# Exploring a nanobody's interface with a helix-turn-helix regulator

The target is a helix-turn-helix transcriptional regulator from Actinomycetes, possibly one domain of the full protein.

Target sequence: MDTNRARPWTTKEASEATGIPVGTLNYWRHIGAGPAYAKVGRKVLYDPATVWAWIDAHQRDPEAVGA

Starting nanobody, numbered sequentially along the chain: QVQLQESGGGLVQAGSSLRLACAATGSSVSDLVMGWYRQAPGKQRGMVAIILRNGATHYADSVKGRFTISRDNAKNTVYLQMNSLKPEDTATYYCHAIAIYYYGSRVGYTHYWGQGTQVTVSS

Computed backbone of the complex, before any changes:
């Protein structure tokens, strides 16, 4: 057991936690966009911290981005 | 490199409150995505609360309405106010930070963890 890893989210759990629809998360994975994920067999797993960091990094703030 | 030091854990009775603190060095807390995680024996480490750089906060369902994450930029410290504590909240609580940096169009993430502080809630 990896004691230093947070419990991962399924796509449904990521959707419930963030409000991003499951379909959007699925589409992003299909096109190579969105939060990083791991595949373990057929399972898709998101690290909660990585998902929130991705959201934070992709928030639209024209003054911060366009500096 | 970011260093995190937790404090404020202890043994309390159910219904009590505790405030955990996480002091950061090496970066401003306003430049980090920060959060609290907890791990009970035999369980995976789970997200409790997170605060984004813009100040937005998010919580695990099990703690919503009872726990509040906040940030004090002057003290370079993030807090977890834990009210109405339950035995189920017993865990080691870890401070976590993510530094975000950009390489052209790519985004990099560096994860930092504190050493943990024990919270034990007796019935």
């Amino acid at each position: 057991m990896d004691t230093n890893r947070a419990r991962p989210w399924t796509t449904k759990e990521a959707s419930e936690a963030t409000g991003i629809p499951v379909g959007t998360l699925n589409y992003w994975r299909h096109i190579g966009a969105g939060p990083a994920y791991a595949k373990v067999g057929r399972k898709v797993l998101y690290d909660p911290a990585t998902v929130w960091a991705w959201i934070d990094a992709h928030q639209r703030d024209p003054e911060a981005v366009g500096a | 490199q970011v260093q995190l030091q937790e404090s404020g854990g202890g043994l309390v009775q159910a219904g009590s409150s505790l405030r955990l603190a996480c002091a950061a060095t090496g970066s401003s807390v306003s430049d980090l995505v920060m959060g609290w995680y907890r791990q009970a024996p035999g369980k995976q480490r789970g997200m409790v609360a997170i605060i984004l750089r813009n100040g937005a906060t998010h919580y695990a369902d099990s703690v919503k309405g009872r726990f509040t994450i906040s940030r004090d930029n002057a003290k370079n410290t993030v807090y977890l106010q834990m009210n109405s504590l339950k035995p189920e909240d017993t865990a080691t609580y870890y401070c976590h930070a993510i530094a975000i940096y950009y390489y052209g169009s790519r985004v990099g993430y560096t994860h930092y963890w504190g050493q943990g502080t024990q919270v034990t809630v007796s019935s």

Nothing here is measured in the lab: structures and binding effects alike are computational predictions.

## Trial 1

The nanobody replacements V33L + L52G + Y109D are predicted to weaken binding greatly. Originally, V33 in CDR1 and L52 in CDR2 rest against target D56, while Y109 in CDR3 covers target A53 and W54. The variant has no reliable pose, perhaps because glycine and aspartate strip away nonpolar surface. The starting design remains the current lead.

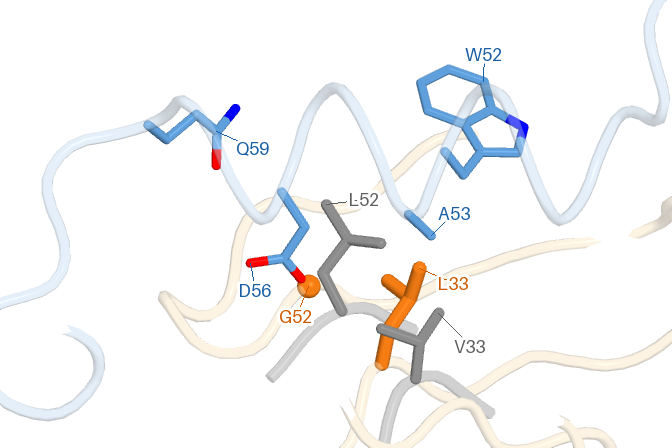
V33L and L52G near target W52, A53, D56 and Q59, with old side chains gray, new ones orange and target residues blue. Here and below, any dashes link polar atoms that lie close in one sampled model; the text follows the consensus of the predictions, so the two can differ.

## Trial 2

With H58I + I98D + I100G, the modelled interaction gets much weaker. In the current lead, CDR2's H58 lies against target W52, while CDR3's I98 meets target A49 and A53, and its I100 meets target D56 and A57. No dependable arrangement emerges for the variant. Aspartate at 98 is a plausible culprit, since alanines offer nothing to offset a buried charge.

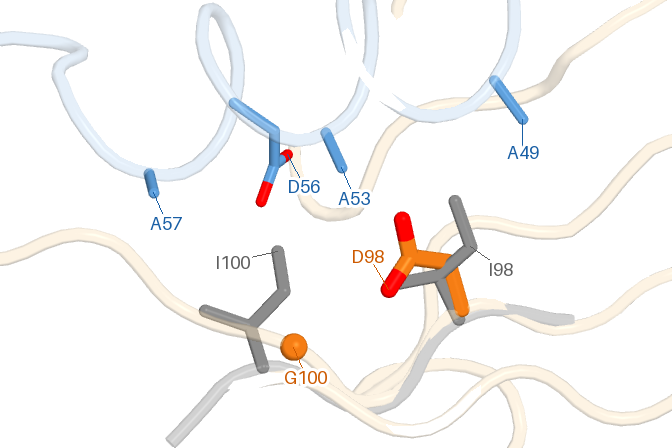
I98D and I100G overlaid on the earlier design's pose, with target A49, A53, D56 and A57.

## Trial 3

R53H + Y102L is predicted to weaken binding. R53 in CDR2 engages target D56 through a salt bridge, a backbone hydrogen bond and packing, whereas Y102 in CDR3 only grazes target A57. The new contacts are uncertain, but histidine is shorter than arginine and mostly neutral, so it probably cannot sustain the salt bridge.

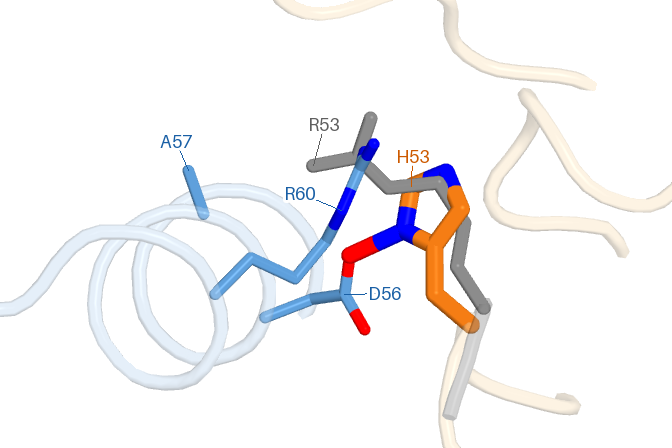
R53H beside target D56, A57 and R60.

## Trial 4

V33W + L52Y + H58V sharply weakens the modelled interaction. Two aromatic rings replace the nanobody's compact V33 and L52 beside target D56, and valine replaces the histidine ring against target W52. Crowding at one site and lost packing at the other could both contribute, though the variant cannot be placed reliably enough to tell.

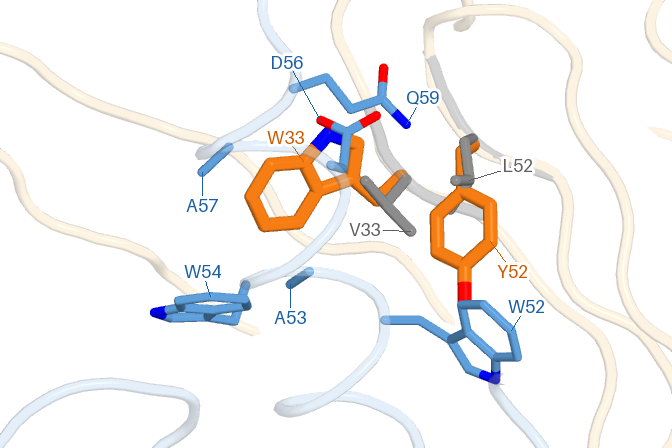
L52Y and V33W overlaid on the earlier design's pose, with target W52, A53, W54, D56, A57 and Q59.

## Trial 5

Predicted binding falls steeply with I50R + H58R + I100V. Nanobody I50 and H58, both in CDR2, share the job of covering target W52. Arginine can stack on tryptophan, but two positive charges close together may be hard to accommodate. Valine also shortens the CDR3 side chain facing target D56 and A57. No clear pose results.

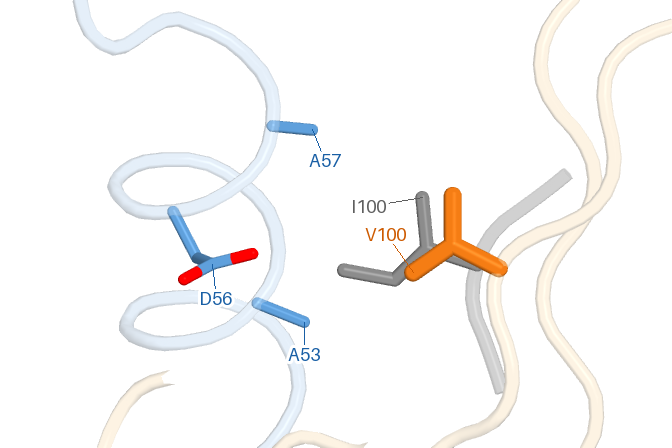
I100V overlaid on the earlier design's pose, with target A53, D56 and A57.

## Trial 6

A56R + A99S + Y101S is predicted to strengthen binding, and the variant becomes the current lead. Neither position 56 in CDR2 nor 99 and 101 in CDR3 holds a steady target contact, before or after. Elsewhere, framework residue M47 now settles against target W9. An indirect adjustment of the fit is possible, but no single replacement can take the credit.

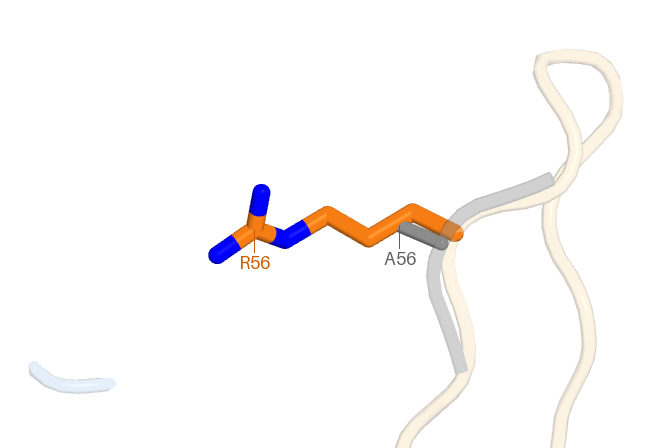
A56R, with no target residue close enough to be drawn.

## Trial 7

Adding S28I + I100P + R106G makes the modelled interaction stronger, and all three carry forward. Nanobody I100 had been touching target A53, D56 and A57, but proline makes no lasting contact, and nanobody Y109 loses its contact with target W54. Positions 28 in CDR1 and 106 in CDR3 have no steady partner either way. The contacts do not explain the gain, though a change in loop shape might.

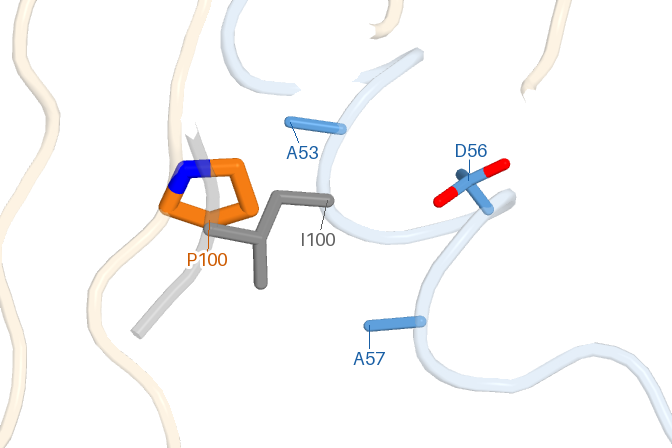
I100P with target A53, D56 and A57.

## Trial 8

With I28S + P100A, predicted binding strengthens again, giving a new current lead. Nanobody position 28 returns to serine, and neither site holds the target steadily before or after, so the reason is unclear. Evidently the design can do without both isoleucine at 28 and proline's rigidity at 100.

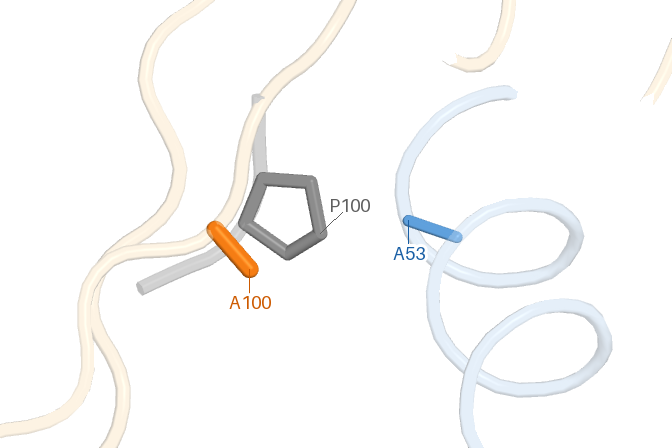
P100A with target A53.

## Trial 9

L52Y + R53K is predicted to weaken binding severely. Both CDR2 residues normally contact target D56, and the variant has no trustworthy pose. Lysine keeps the positive charge but lacks arginine's flat, multi-donor tip, while tyrosine adds bulk next door. Keeping the charge is not enough in this combination.

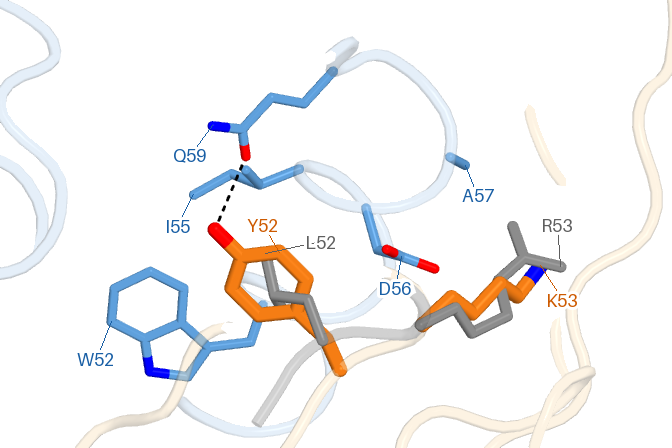
L52Y and R53K with target W52, I55, D56, A57 and Q59.

## Trial 10

The modelled interaction gets far weaker with L52M + H96Y + Y109F. In the current lead, L52 presses on target D56, CDR3's H96 brushes target A49, and Y109 lies over target T50 and A53. The replacements add flexibility, enlarge a ring and remove a hydroxyl, respectively. Any of these might disturb a close fit, and the pose is too uncertain to separate them.

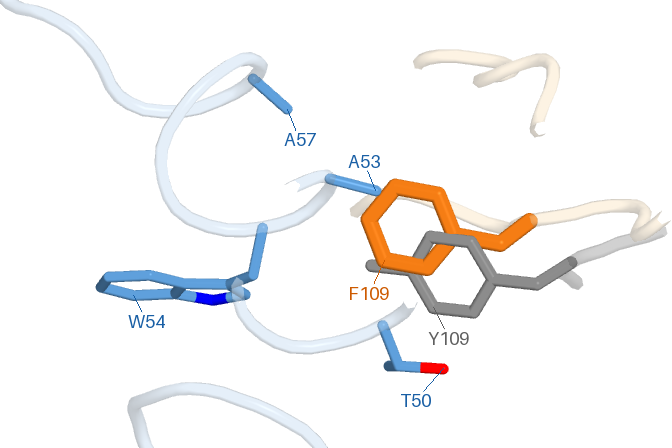
Y109F with target T50, A53, W54 and A57.

## Trial 11

R56S + S99A brings a large drop in predicted binding. Nanobody R56 lightly touches target Q59 and P62 in the current lead, while serine reaches only Q59. Position 99 has no steady contact in either form. Such a small contact change hardly explains the drop, but both replacements remove residues introduced in trial 6, suggesting that at least one of those matters.

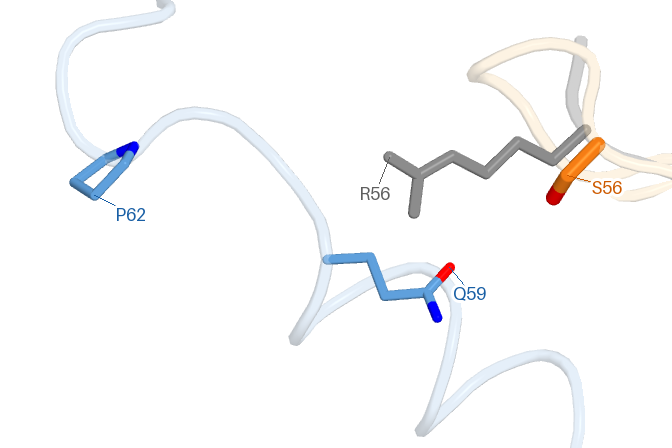
R56S with target Q59 and P62.

## Trial 12

R53H + N54K + H58L is predicted to make binding much weaker. These CDR2 replacements alter the salt bridge to target D56, the hydrogen bond from nanobody N54 to target Q59, and the packing on target W52. No convincing pose remains. As in trial 3, histidine is probably a poor substitute for arginine, and lysine may be too long to reproduce asparagine's bond.

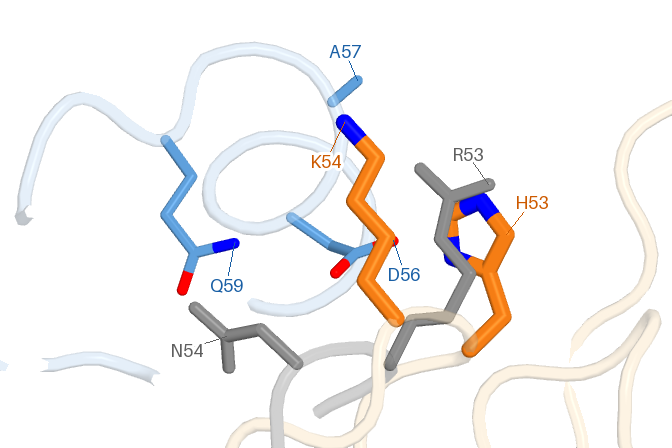
R53H and N54K with target D56, A57 and Q59.

## Trial 13

With I50W + R56K + H111S, the modelled interaction weakens substantially and the pose becomes uncertain. Nanobody I50 normally sits against target W52, where a second tryptophan may not fit. The other replacements affect lighter contacts: nanobody R56 skims target Q59 and P62, and CDR3's H111 skims target D47, A49 and T50.

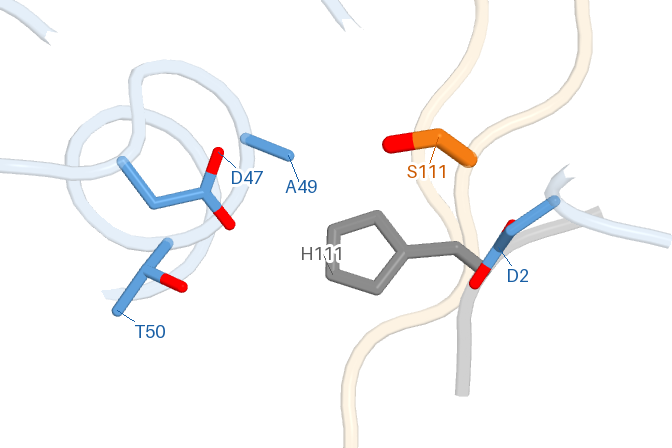
H111S with target D2, D47, A49 and T50.

## Trial 14

I98F + Y102W + Y109P, all in CDR3, is predicted to weaken binding considerably. I98 and Y109 together cover target A49, T50 and A53, while Y102 just reaches target A57. The variant finds no settled placement. Phenylalanine could be too large at 98, and proline at 109 both removes a broad ring and restricts the backbone.

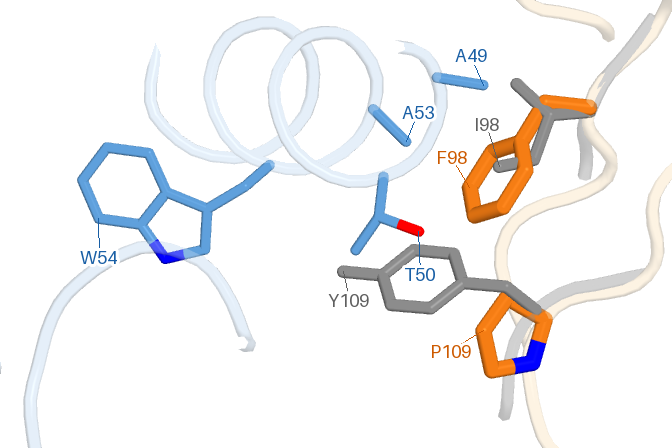
I98F and Y109P with target A49, T50, A53 and W54.

## Trial 15

Predicted binding is far weaker with I50F + L52Y + Y109F. Aromatic rings replace the branched CDR2 side chains against target W52 and D56, and the CDR3 ring over target T50 and A53 loses its hydroxyl. The new contacts are unresolved. L52Y again accompanies a large loss, consistent with limited room, although it never appears alone.

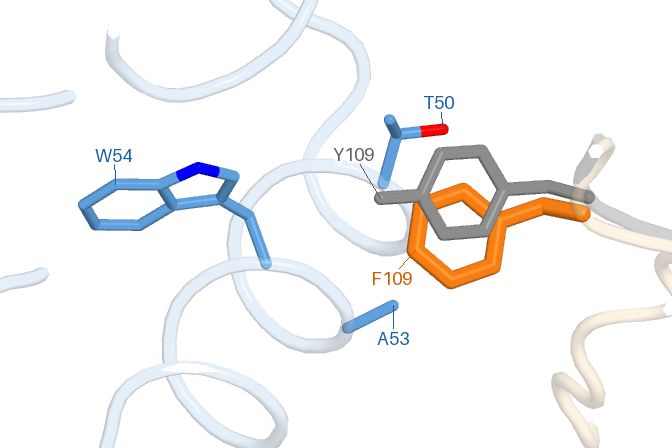
Y109F overlaid on the earlier design's pose, with target T50, A53 and W54.

## Trial 16

V33A + R56Y + Y109F leaves the modelled interaction much weaker, without a reliable pose. Alanine shrinks the side chain against target D56, tyrosine removes the charge near target Q59 and P62, and phenylalanine alters the ring over target T50 and A53. Y109F also features in trials 10 and 15, but its companions could account for each loss.

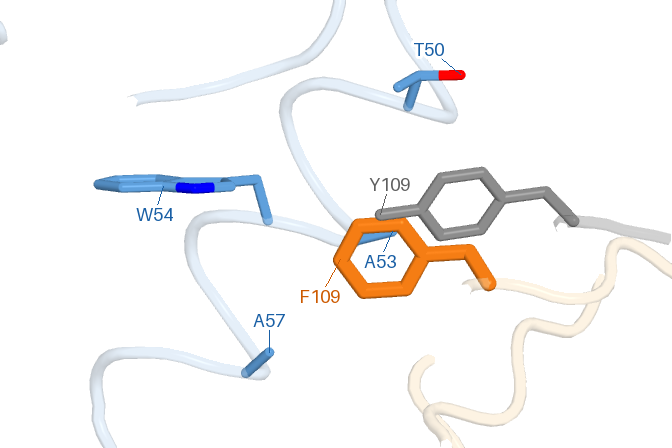
Y109F with target T50, A53, W54 and A57.

## Trial 17

V33P + I98V + Y103G is predicted to weaken binding greatly. Nanobody P33 still meets target D56, but the shorter V98 keeps only target A53 and loses A49. CDR3 position 103 has no steady contact before or after. Nanobody H96 and H111 now press on target A49, and framework R45 on target N4. These additions do not compensate, perhaps because the shortened side chain or altered loop backbones fit less well.

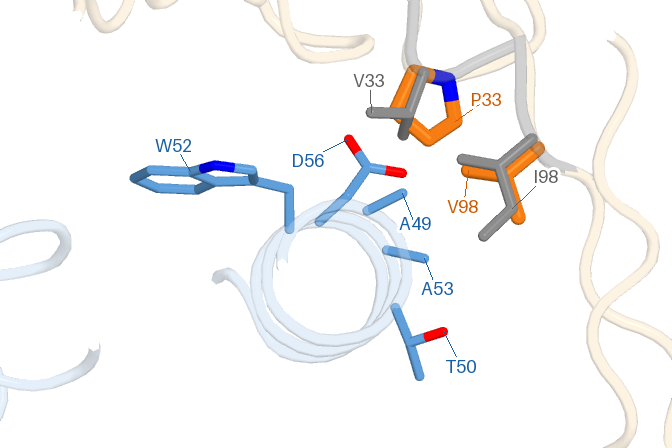
I98V and V33P with target A49, T50, W52, A53 and D56.

## What the predictions favor

The best design comes from trial 8 and carries A56R + A99S + I100A + Y101S + R106G. It is predicted to bind far more strongly than the start, with moderate confidence in the modelled interface.

Final sequence: QVQLQESGGGLVQAGSSLRLACAATGSSVSDLVMGWYRQAPGKQRGMVAIILRNGRTHYADSVKGRFTISRDNAKNTVYLQMNSLKPEDTATYYCHAISASYYGSGVGYTHYWGQGTQVTVSS

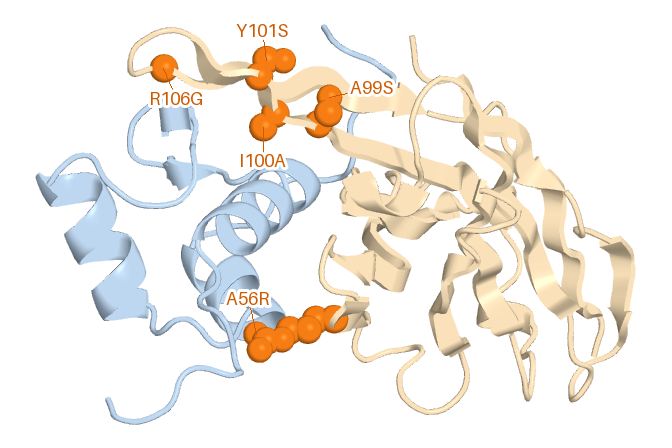
The whole final complex, with the target pale blue, the nanobody pale orange and side chains that differ from the start as orange spheres.

The predictions favor preserving the grip on the target's helix. Target D56 takes an arginine at nanobody 53, supported by modest nonpolar side chains at V33 and L52. Just beyond the helix, target Q59 hydrogen-bonds with nanobody N54. Target W52 is covered by nanobody M47, I50 and H58, while target A49, T50 and A53 suit the branched I98 and aromatic Y109 of CDR3.

The framework holds the target's N-terminal loop. Nanobody Y37, Q44 and M47 rest against target A6, R7 and W9, respectively. Nanobody R45 forms a backbone hydrogen bond with target R7, and nanobody W113 packs against target N4 and bonds to its backbone.

Predicted gains come mostly from replacements outside these contacts, and favor keeping nanobody R56 and S99 together, with a small residue sufficing at 100. Every trial combines replacements, so individual preferences remain inferences. With that caveat, the predictions argue against replacing nanobody R53, crowding positions 33, 50 and 52 with aromatic rings, adding charge to the nonpolar contacts, or resizing I98.